The target is the sulfurtransferase TusA from Pseudomonadota: MTTSILDISINHHLDTQGLICPEPVMMLHRTVRKADGGDIIEILATDPATTRDIPNFCRHLGHTLVHQETLNDAPTYRYLVKKKSA

The starting binder is an antibody Fv: VH: QVQLVESGGGVVRPGRSLRLSCAASGFTVSDYIMNWVRQAPGKGLEWVAYIRKKTGKQYYRDSVKGRFTISRDDSKNTLYLQMNSLRTEDTAVYYCARLSIKLDRKKTKLDVNNVWGLGTTVTVSS VL: DIVMTQSPLSLSVTPGEPASISCRSSQSVVDKNRLSALDWYLQKPGHSPQLLIYLGSTRFSGVPDRFSGSGSGTEYTLKISRVEAEDVGVYYCMQIVQDPLTFGQGTKLEIK

This is the structural model for those sequences.
């Protein structure tokens, strides 16, 4: 039985693996448009440009970059973004 | 200000009981998983028990099951650890801690307000 | 139970030099959301523990950027790019993926 000490609910999953600039950020923009305020969006990416572009997207538009990590292998980047509230 | 304050530690002989209290301020204790963590003199950290938010279901490390009871009193915003049949290996500083990482679409930010008390010392010796 | 094993258990570092602490788990600490349920704590002498890193790699509020966490699955590393005097203490990794919650043995960091 797993614990519930870690209590995160992800509302949207955006897979941009294999895509390159500008596609990951364009897809994120569309996903954010469809999301409700406060929604958590998980993004997977392989383009290293996203390590600059997704934090910049959040900063410019007022969203919160909740978590960012580099996964092993090819490398894959994962981001959790929280859409600002209206 | 989010704060946890433990009390109730002391020196007791093996086989006796103690009840530890942890008064919480700045947050509602029943909204979070609350923990007791202990540290024997000169040793590392050891998780003891937690109580779930909502249901209040309790979880214990094997070495304290049947002897220790974690509980909370929501009207006093206080967490407790009842320790019965104390043994010398229970000698430690006991910390009350909020360790959960919570993110929920209703909140405006990630709730990682990790909070530890200063600890209360329990010494079990003859 | 998930056993958390830290290496080294003791570390003596010249101020301004880097430090690296590893934490290995006996089984994966990745949760159902593919997030690393792995935290790093520092316990300074005479104090209660304080959170440094959560989710394997995210710095807690107020933690200097010289601290970084990395890893995945069963292998995690805490790095300090330039050790300062206030970094002295014992570092613990902790998994929160399953009961019972478990800590590593601790790594004592000293300044030489």
């Amino acid at each position: 039985m797993t614990t519930s000490i870690l209590d995160i609910s992800i509302n949207h999953h955006l897979d941009t693996q294999g895509l390159i600039c500008p596609e990951p950020v364009m897809m994120l923009h569309r996903t954010v448009r469809k999301a409700d305020g406060g929604d958590i969006i998980e993004i997977l990416a392989t383009d290293p440009a996203t390590t600059r572009d997704i934090p910049n997207f959040c900063r410019h538009l007022g969203h919160t970059l909740v978590h960012q990590e580099t996964l092993n292998d090819a490398p894959t980047y994962r981001y959790l973004v929280k859409k600002k509230s209206a | 200000q989010v704060q946890l304050v433990e009390s109730g530690g002391g020196v007791v002989r093996p086989g006796r009981s103690l009840r530890l209290s942890c008064a919480a301020s700045g947050f509602t204790v029943s909204d979070y998983i609350m923990n007791w963590v202990r540290q024997a003199p000169g040793k590392g950290l050891e998780w003891v028990a937690y109580i779930r938010k909502k249901t209040g279901k309790q979880y214990y490390r094997d070495s304290v099951k049947g002897r220790f009871t974690i509980s909370r009193d929501d009207s006093k915003n206080t967490l407790y650890l009842q320790m019965n049949s104390l043994r010398t290996e229970d000698t430690a500083v006991y910390y009350c801690a909020r360790l959960s990482i919570k993110l929920d679409r209703k909140k405006t930010k990630l709730d990682v307000n990790n909070v530890w008390g200063l600890g209360t010392t329990v010494t079990v010796s003859s | 139970d998930i056993v958390m094993t830290q290496s080294p258990l003791s570390l003596s570092v010249t101020p301004g030099e880097p430090a690296s602490i590893s934490c290995r788990s006996s089984q994966s600490v990745v949760d159902k959301n593919r997030l690393s349920a792995l935290d790093w704590y520092l316990q300074k002498p005479g104090h209660s523990p304080q959170l440094l890193i959560y989710l394997g790699s995210t710095r807690f509020s107020g933690v200097p950027d010289r601290f970084s966490g990395s890893g995945s699955g069963t292998e995690y590393t805490l790095k300090i790019s330039r050790v300062e005097a206030e970094d002295v203490g014992v570092y613990y990794c902790m998994q929160i993926v399953q009961d019972p919650l478990t800590f590593g043995q601790g790594t004592k960091l000293e300044i030489k």

The site has two parts: an extended N-terminal stretch of TusA, from T3 to N11, and a neighbouring surface of strands that includes I40, V66, H67, R78, L80 and K82. CDR-H3 pairs its backbone with I5, D7 and S9, CDR-L3 covers T3, I5 and L6, and CDR-L1 reaches across I8 toward R78.

Binder residues carry HC or LC for the heavy or light chain, numbered sequentially along each chain, and unprefixed residues belong to the target. All structures and binding effects described here come from computation rather than measurement.

## Trial 1: LC D99V

In CDR-L3, LC D99 rests against T3, and this change replaces it with valine. The LC D99V form of the binder is predicted to grip the target more tightly, and it becomes the parent sequence.

The valine keeps that packing and adds a hydrogen bond from its backbone to T3. Nearby, HC Y50 and HC R52 gain hydrogen bonds to the backbone of T3 and S4, respectively. A small nonpolar group probably lies against threonine more comfortably than a carboxylate, which must shed water to do so.

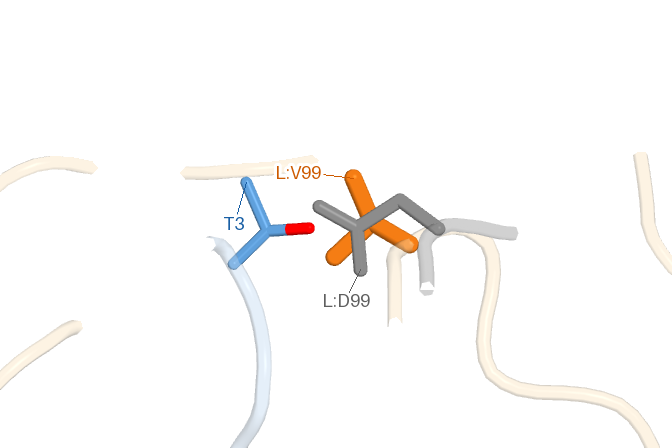
LC D99V beside T3, with the old side chain in gray, the new one in orange and the target in blue. Throughout, dashed lines are the polar contacts of just the one model drawn; only those that persist from model to model count as bonds in the text.

## Trial 2: LC L35Y

LC L35, in CDR-L1, sits against I8, R78 and L80. Our model suggests that LC L35Y severely hinders recognition of the target, so the parent sequence stays.

The variant cannot be placed reliably on TusA, leaving no contacts to inspect. One possibility is that the tyrosine hydroxyl finds neither room nor a partner in this largely nonpolar patch.

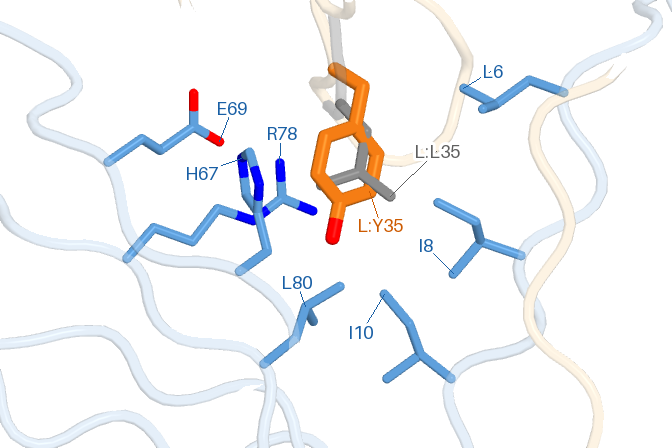
LC L35Y with the target patch around I8, R78 and L80.

## Trial 3: HC I101Y

HC I101 belongs to the paired segment of CDR-H3: its backbone hydrogen-bonds to those of I5 and D7 while its side chain lies on L6. Bottom line on HC I101Y: much poorer predicted binding, and the change is dropped.

Again, no trustworthy complex emerges. Isoleucine branches at its beta carbon and favors an extended backbone, so tyrosine may spoil both the fit against L6 and the pairing on either side.

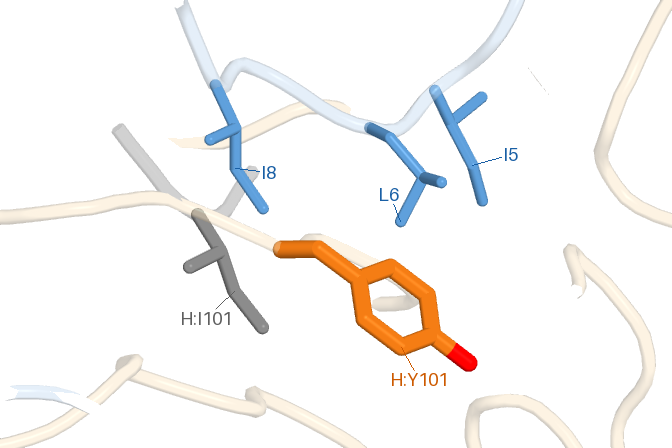
HC I101Y with I5, L6 and I8.

## Trial 4: HC T108A + LC L35F

HC T108, in CDR-H3, hydrogen-bonds to T64 through its backbone, and LC L35 still contacts I8, R78 and L80. The HC T108A + LC L35F form grips the target more tightly in the model and takes over as the parent sequence.

The phenylalanine keeps leucine's partners and also reaches L6 and I10, while the alanine settles against T64 and K82. CDR-H3 adjusts, with HC R105 gaining hydrogen bonds to N11, G38 and K82 and HC L110 leaving V66. A ring without tyrosine's hydroxyl plausibly fills the nonpolar patch well, although the two changes cannot be credited separately.

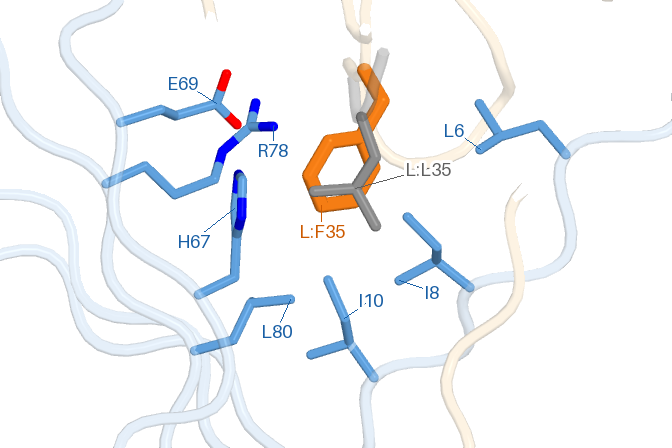
LC L35F among target residues including L6, I8, I10, R78 and L80.

## Trial 5: HC L99D + HC I101A + LC I96F + LC V99R

These positions surround the N-terminal stretch. HC L99 grazes I5, HC I101 pairs with I5 and D7, LC I96 hydrogen-bonds to S4 and I5, and LC V99 holds T3. Our model suggests that the combination greatly hinders recognition, and it is not kept.

The binder shifts toward the very start of the target chain. HC D99, HC A101 and LC F96 all now touch T2, LC R99 has no lasting partner, and the pairing of HC 101 with I5 and D7 is gone. Altering size and charge around I5 probably disrupts the groove that holds this stretch in register.

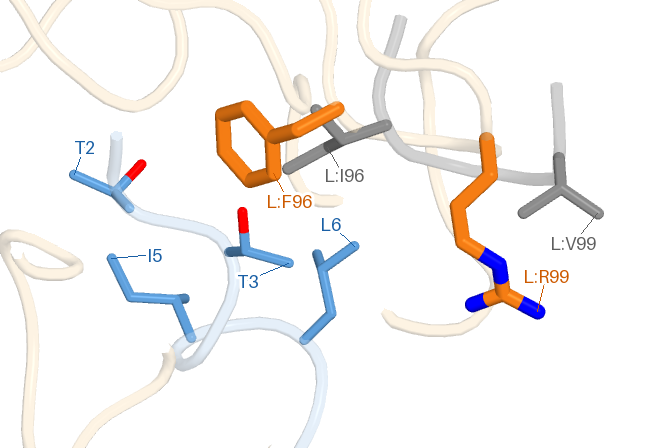
LC I96F and LC V99R with T2, T3, I5 and L6.

## Trial 6: HC R52S

In the current parent sequence, HC R52 of CDR-H2 only brushes T2, T3 and S4. Bottom line on HC R52S: predicted binding essentially unaffected, and the arginine stays.

Serine makes no persistent contact. HC Y50 and HC Y59 let go of T3 and HC S100 of I5, while HC I33 picks up S4. The long, charged side chain appears to contribute little in this background.

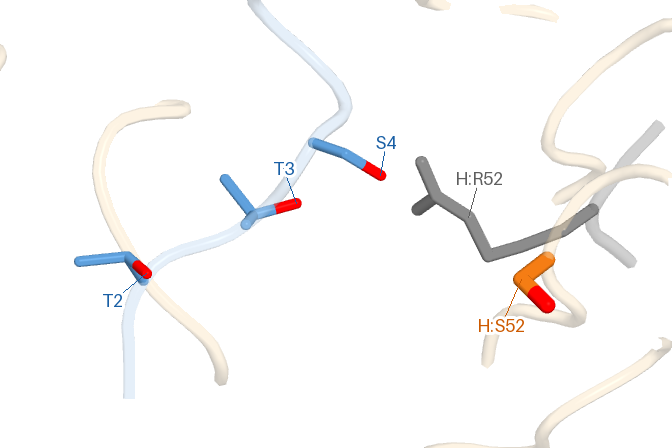
HC R52S near T2, T3 and S4.

## Trial 7: HC K53E

HC K53, also in CDR-H2, forms a salt bridge with D7 in the starting design but has no stable target contact in the parent sequence. The HC K53E form is computed to grip the target more tightly, and it is carried forward.

The glutamate has no stable partner either, so the contacts do not explain the gain. A longer-range electrostatic effect within this lysine-rich loop is possible, but that is conjecture.

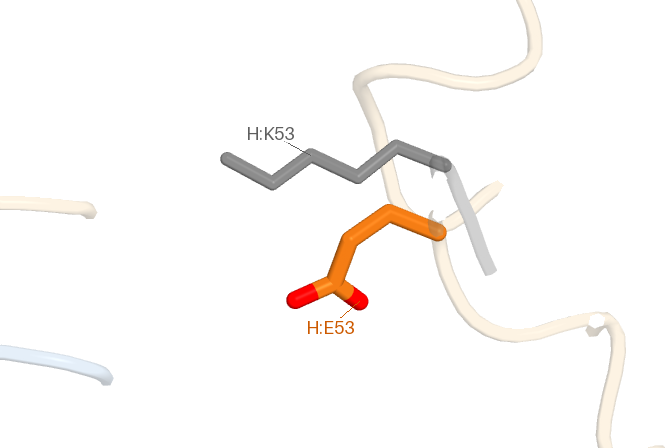
HC K53E, with no target residue near enough to be drawn.

## Trial 8: LC L101Y

LC L101, in CDR-L3, lies against I5. Our model suggests that LC L101Y hinders recognition of the target, so leucine is retained.

The tyrosine touches S4 and I5 and hydrogen-bonds to the backbone of T3 and I5. However, LC I96 loses its backbone pairing with I5, LC V99 its hydrogen bond to T3, and HC S100 its contact with I5. The larger side chain seems to win its own contacts at its neighbours' expense.

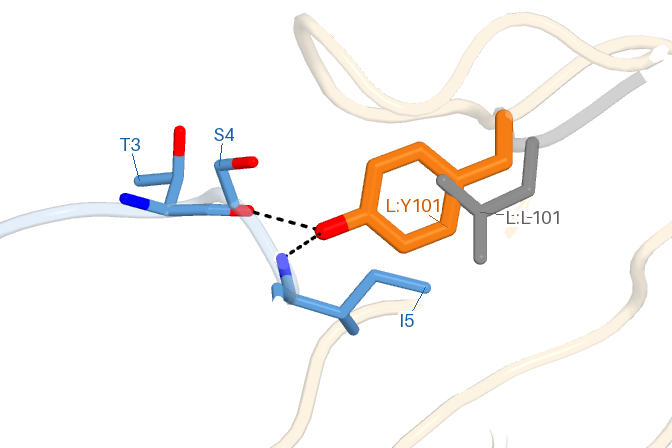
LC L101Y with T3, S4 and I5.

## Trial 9: HC I101L + HC K109V

Both changes fall in CDR-H3, where HC I101 pairs with I5 and D7 and covers L6, and HC K109 just reaches V66. Bottom line on HC I101L + HC K109V: much poorer binding is expected, and neither is kept.

Both new residues make the same contacts as the old, so the interface offers no clear explanation. Leucine lacks isoleucine's beta branch and may support the extended backbone less well, but the valine could equally be disturbing the loop.

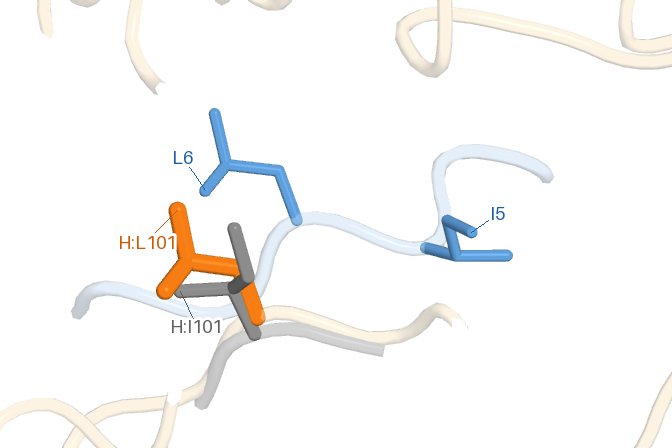
HC I101L beside I5 and L6.

## Trial 10: HC S100V + HC I101R + HC R105Y + HC K106S

Along CDR-H3, HC S100 touches I5 and HC I101 spans I5 to D7. HC R105 hydrogen-bonds to S9, N11 and K82, and HC K106 skims K82. This form of the binder is predicted to grip the target far less tightly, leaving the parent sequence in place.

HC R101 keeps L6 and D7 but no longer pairs with I5, and neither does LC I96. HC Y105 lies on I40 and gives up the bonds to S9 and N11, while HC V100 and HC S106 have no regular partners. The stretch is probably loosened at both ends, though no single change can be blamed.

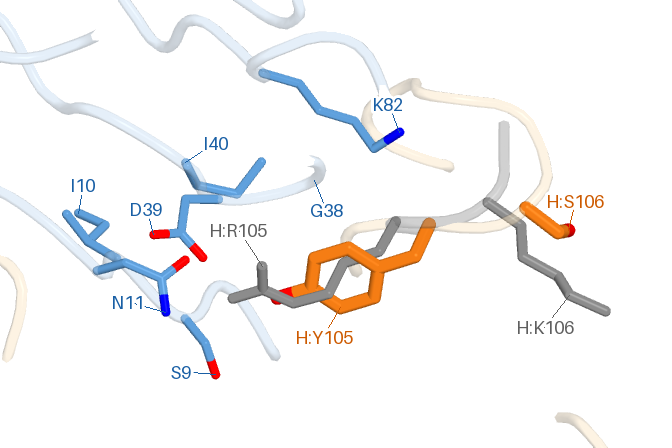
HC R105Y and HC K106S with target residues including S9, N11, I40 and K82.

## Trial 11: HC K57E + HC S100G + LC V30L + LC V97L

HC K57 grazes M1, HC S100 rests on I5, LC V30 has no consistent contact, and LC V97 lightly touches T3 and S4. Our model suggests that these changes together enhance recognition of the target, and all four enter the parent sequence.

LC L97 now hydrogen-bonds to S4 through its backbone. HC G100 only skims I5, and HC E57 and LC L30 do not engage the target. Elsewhere, HC R52 bonds to the S4 backbone, HC L110 regains V66 and LC A37 meets L6. The benefit may therefore come from better seating of the loops more than from the new side chains directly.

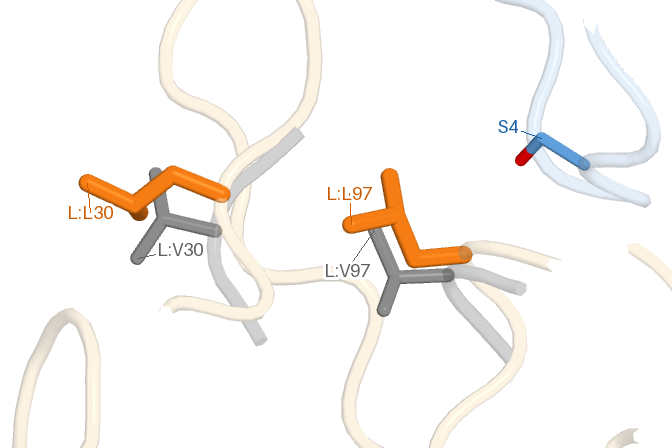
LC V97L and LC V30L with S4.

## Trial 12: HC Y59W + LC F35L + LC A37R + LC L55F

HC Y59 lies on T3, and LC F35 covers I8, I10, E69, R78 and L80. LC A37 touches L6, and LC L55 both L6 and I8. Bottom line on this set: much poorer modelled binding, and it is set aside.

The binder moves on the target. LC L35 no longer reaches I8 or I10, HC W59 leaves T3, and LC F55 sits on I8 and H67. LC R37 hydrogen-bonds to the L6 backbone, but HC I101 loses both L6 and its pairing with I5. Crowding around L6 is a plausible cause, perhaps compounded by the smaller residue at LC 35.

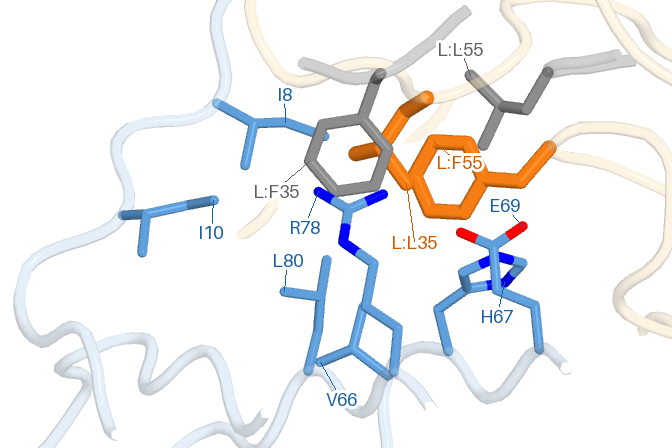
LC F35L and LC L55F with target residues including I8, I10, H67, R78 and L80.

## Trial 13: HC K102S + LC L101I

HC K102 makes only glancing contact with D7, and LC L101 sits against I5. The HC K102S + LC L101I form is predicted to grip the target about as tightly, and the parent sequence is unchanged.

Serine still grazes D7, and isoleucine still contacts I5. The lysine seems dispensable, and LC 101 apparently accepts a similarly sized aliphatic residue more readily than tyrosine.

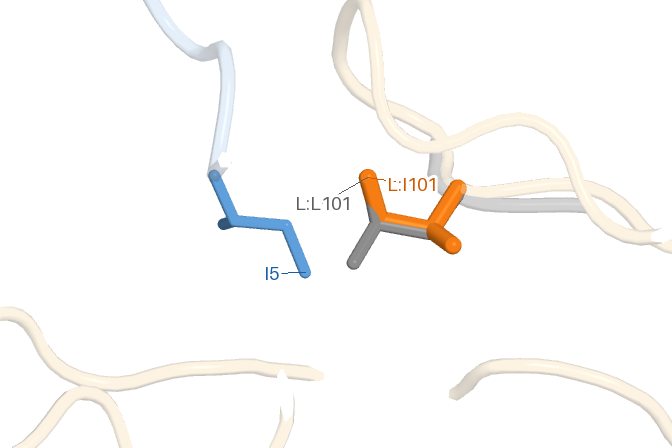
LC L101I beside I5.

## Trial 14: HC I33L + HC L110W + LC D31E + LC L55T

HC I33 contacts I5, and HC L110 lies across I8, V66 and H67. LC D31 touches L6, and LC L55 covers L6 and I8. Our model suggests that this combination strongly hinders recognition, so it goes no further.

HC L33 and LC E31 keep their partners. HC W110 retains I8 and hydrogen-bonds to H67 but loses V66, while LC T55 leaves I8 and hardly reaches L6. Thinner hydrophobic packing probably outweighs the new hydrogen bond, though the individual effects are unresolved.

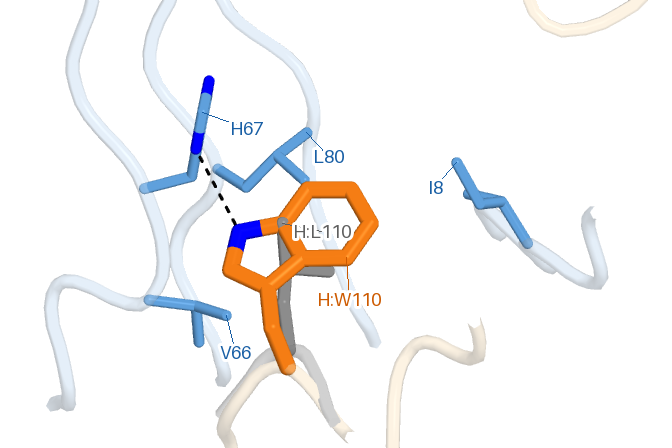
HC L110W with I8, V66, H67 and L80.

## Trial 15: HC I33N + HC R52E + LC F35D + LC A37F

HC I33 sits on I5, HC R52 bonds to the S4 backbone, LC F35 fills the patch around I8 and L80, and LC A37 touches L6. Bottom line on these changes: far poorer predicted binding, and none is adopted.

The model finds no dependable arrangement for the complex. Asparagine and aspartate would put polar groups against hydrophobic target residues, and phenylalanine may be too large beside L6.

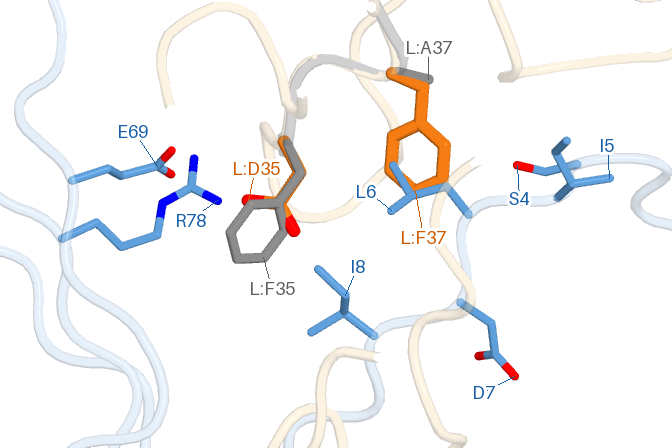
LC F35D and LC A37F, overlaid on the parent sequence's pose, with target residues including L6, I8, E69 and R78.

## What the predictions favor

The best design overall is the variant from trial 11: VH: QVQLVESGGGVVRPGRSLRLSCAASGFTVSDYIMNWVRQAPGKGLEWVAYIREKTGEQYYRDSVKGRFTISRDDSKNTLYLQMNSLRTEDTAVYYCARLGIKLDRKKAKLDVNNVWGLGTTVTVSS VL: DIVMTQSPLSLSVTPGEPASISCRSSQSVLDKNRFSALDWYLQKPGHSPQLLIYLGSTRFSGVPDRFSGSGSGTEYTLKISRVEAEDVGVYYCMQILQVPLTFGQGTKLEIK

It carries HC K53E + HC K57E + HC S100G + HC T108A + LC V30L + LC L35F + LC V97L + LC D99V. Its predicted binding is far better than that of the starting design, and its interface is modelled with confidence.

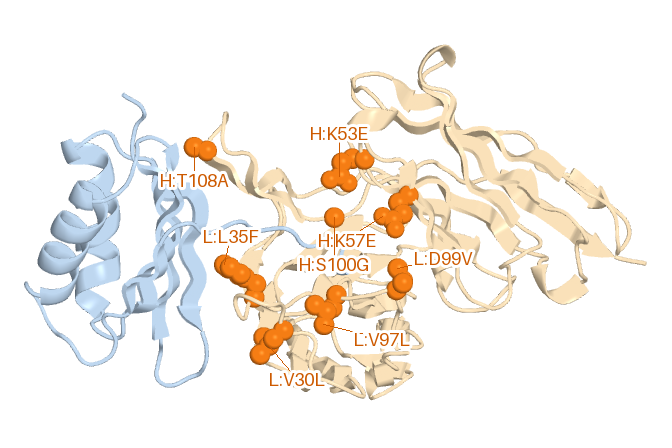
The whole final complex, with the target in pale blue, the binder in pale orange and side chains that differ from the start as orange spheres.

The predictions favor a binder that holds TusA's N-terminal stretch by its backbone and surrounds I5, L6 and I8 with closely fitting nonpolar side chains. HC I101, HC L103, LC I96 and LC L97 supply the backbone pairing, with HC R105 adding hydrogen bonds around N11. Isoleucine is the safest choice at HC 101: every variant replacing it fares much worse, although only tyrosine is tested alone.

The preferred side chains are valine at LC 99 against T3, leucine or isoleucine at LC 101 against I5, and phenylalanine at LC 35 over I8 and L80, the last supported only in combination with HC T108A. Combined changes also suggest keeping HC 33, HC 110 and LC 55 aliphatic and LC 37 small. The periphery is more permissive, accepting serine at HC 52 and favoring glutamate over lysine at HC 53.

The predictions argue against tyrosine at LC 35, HC 101 or LC 101, and against new charge or substantial bulk close to I5 and L6. An extra hydrogen bond is not expected to help if it displaces the existing backbone pairing or hydrophobic packing.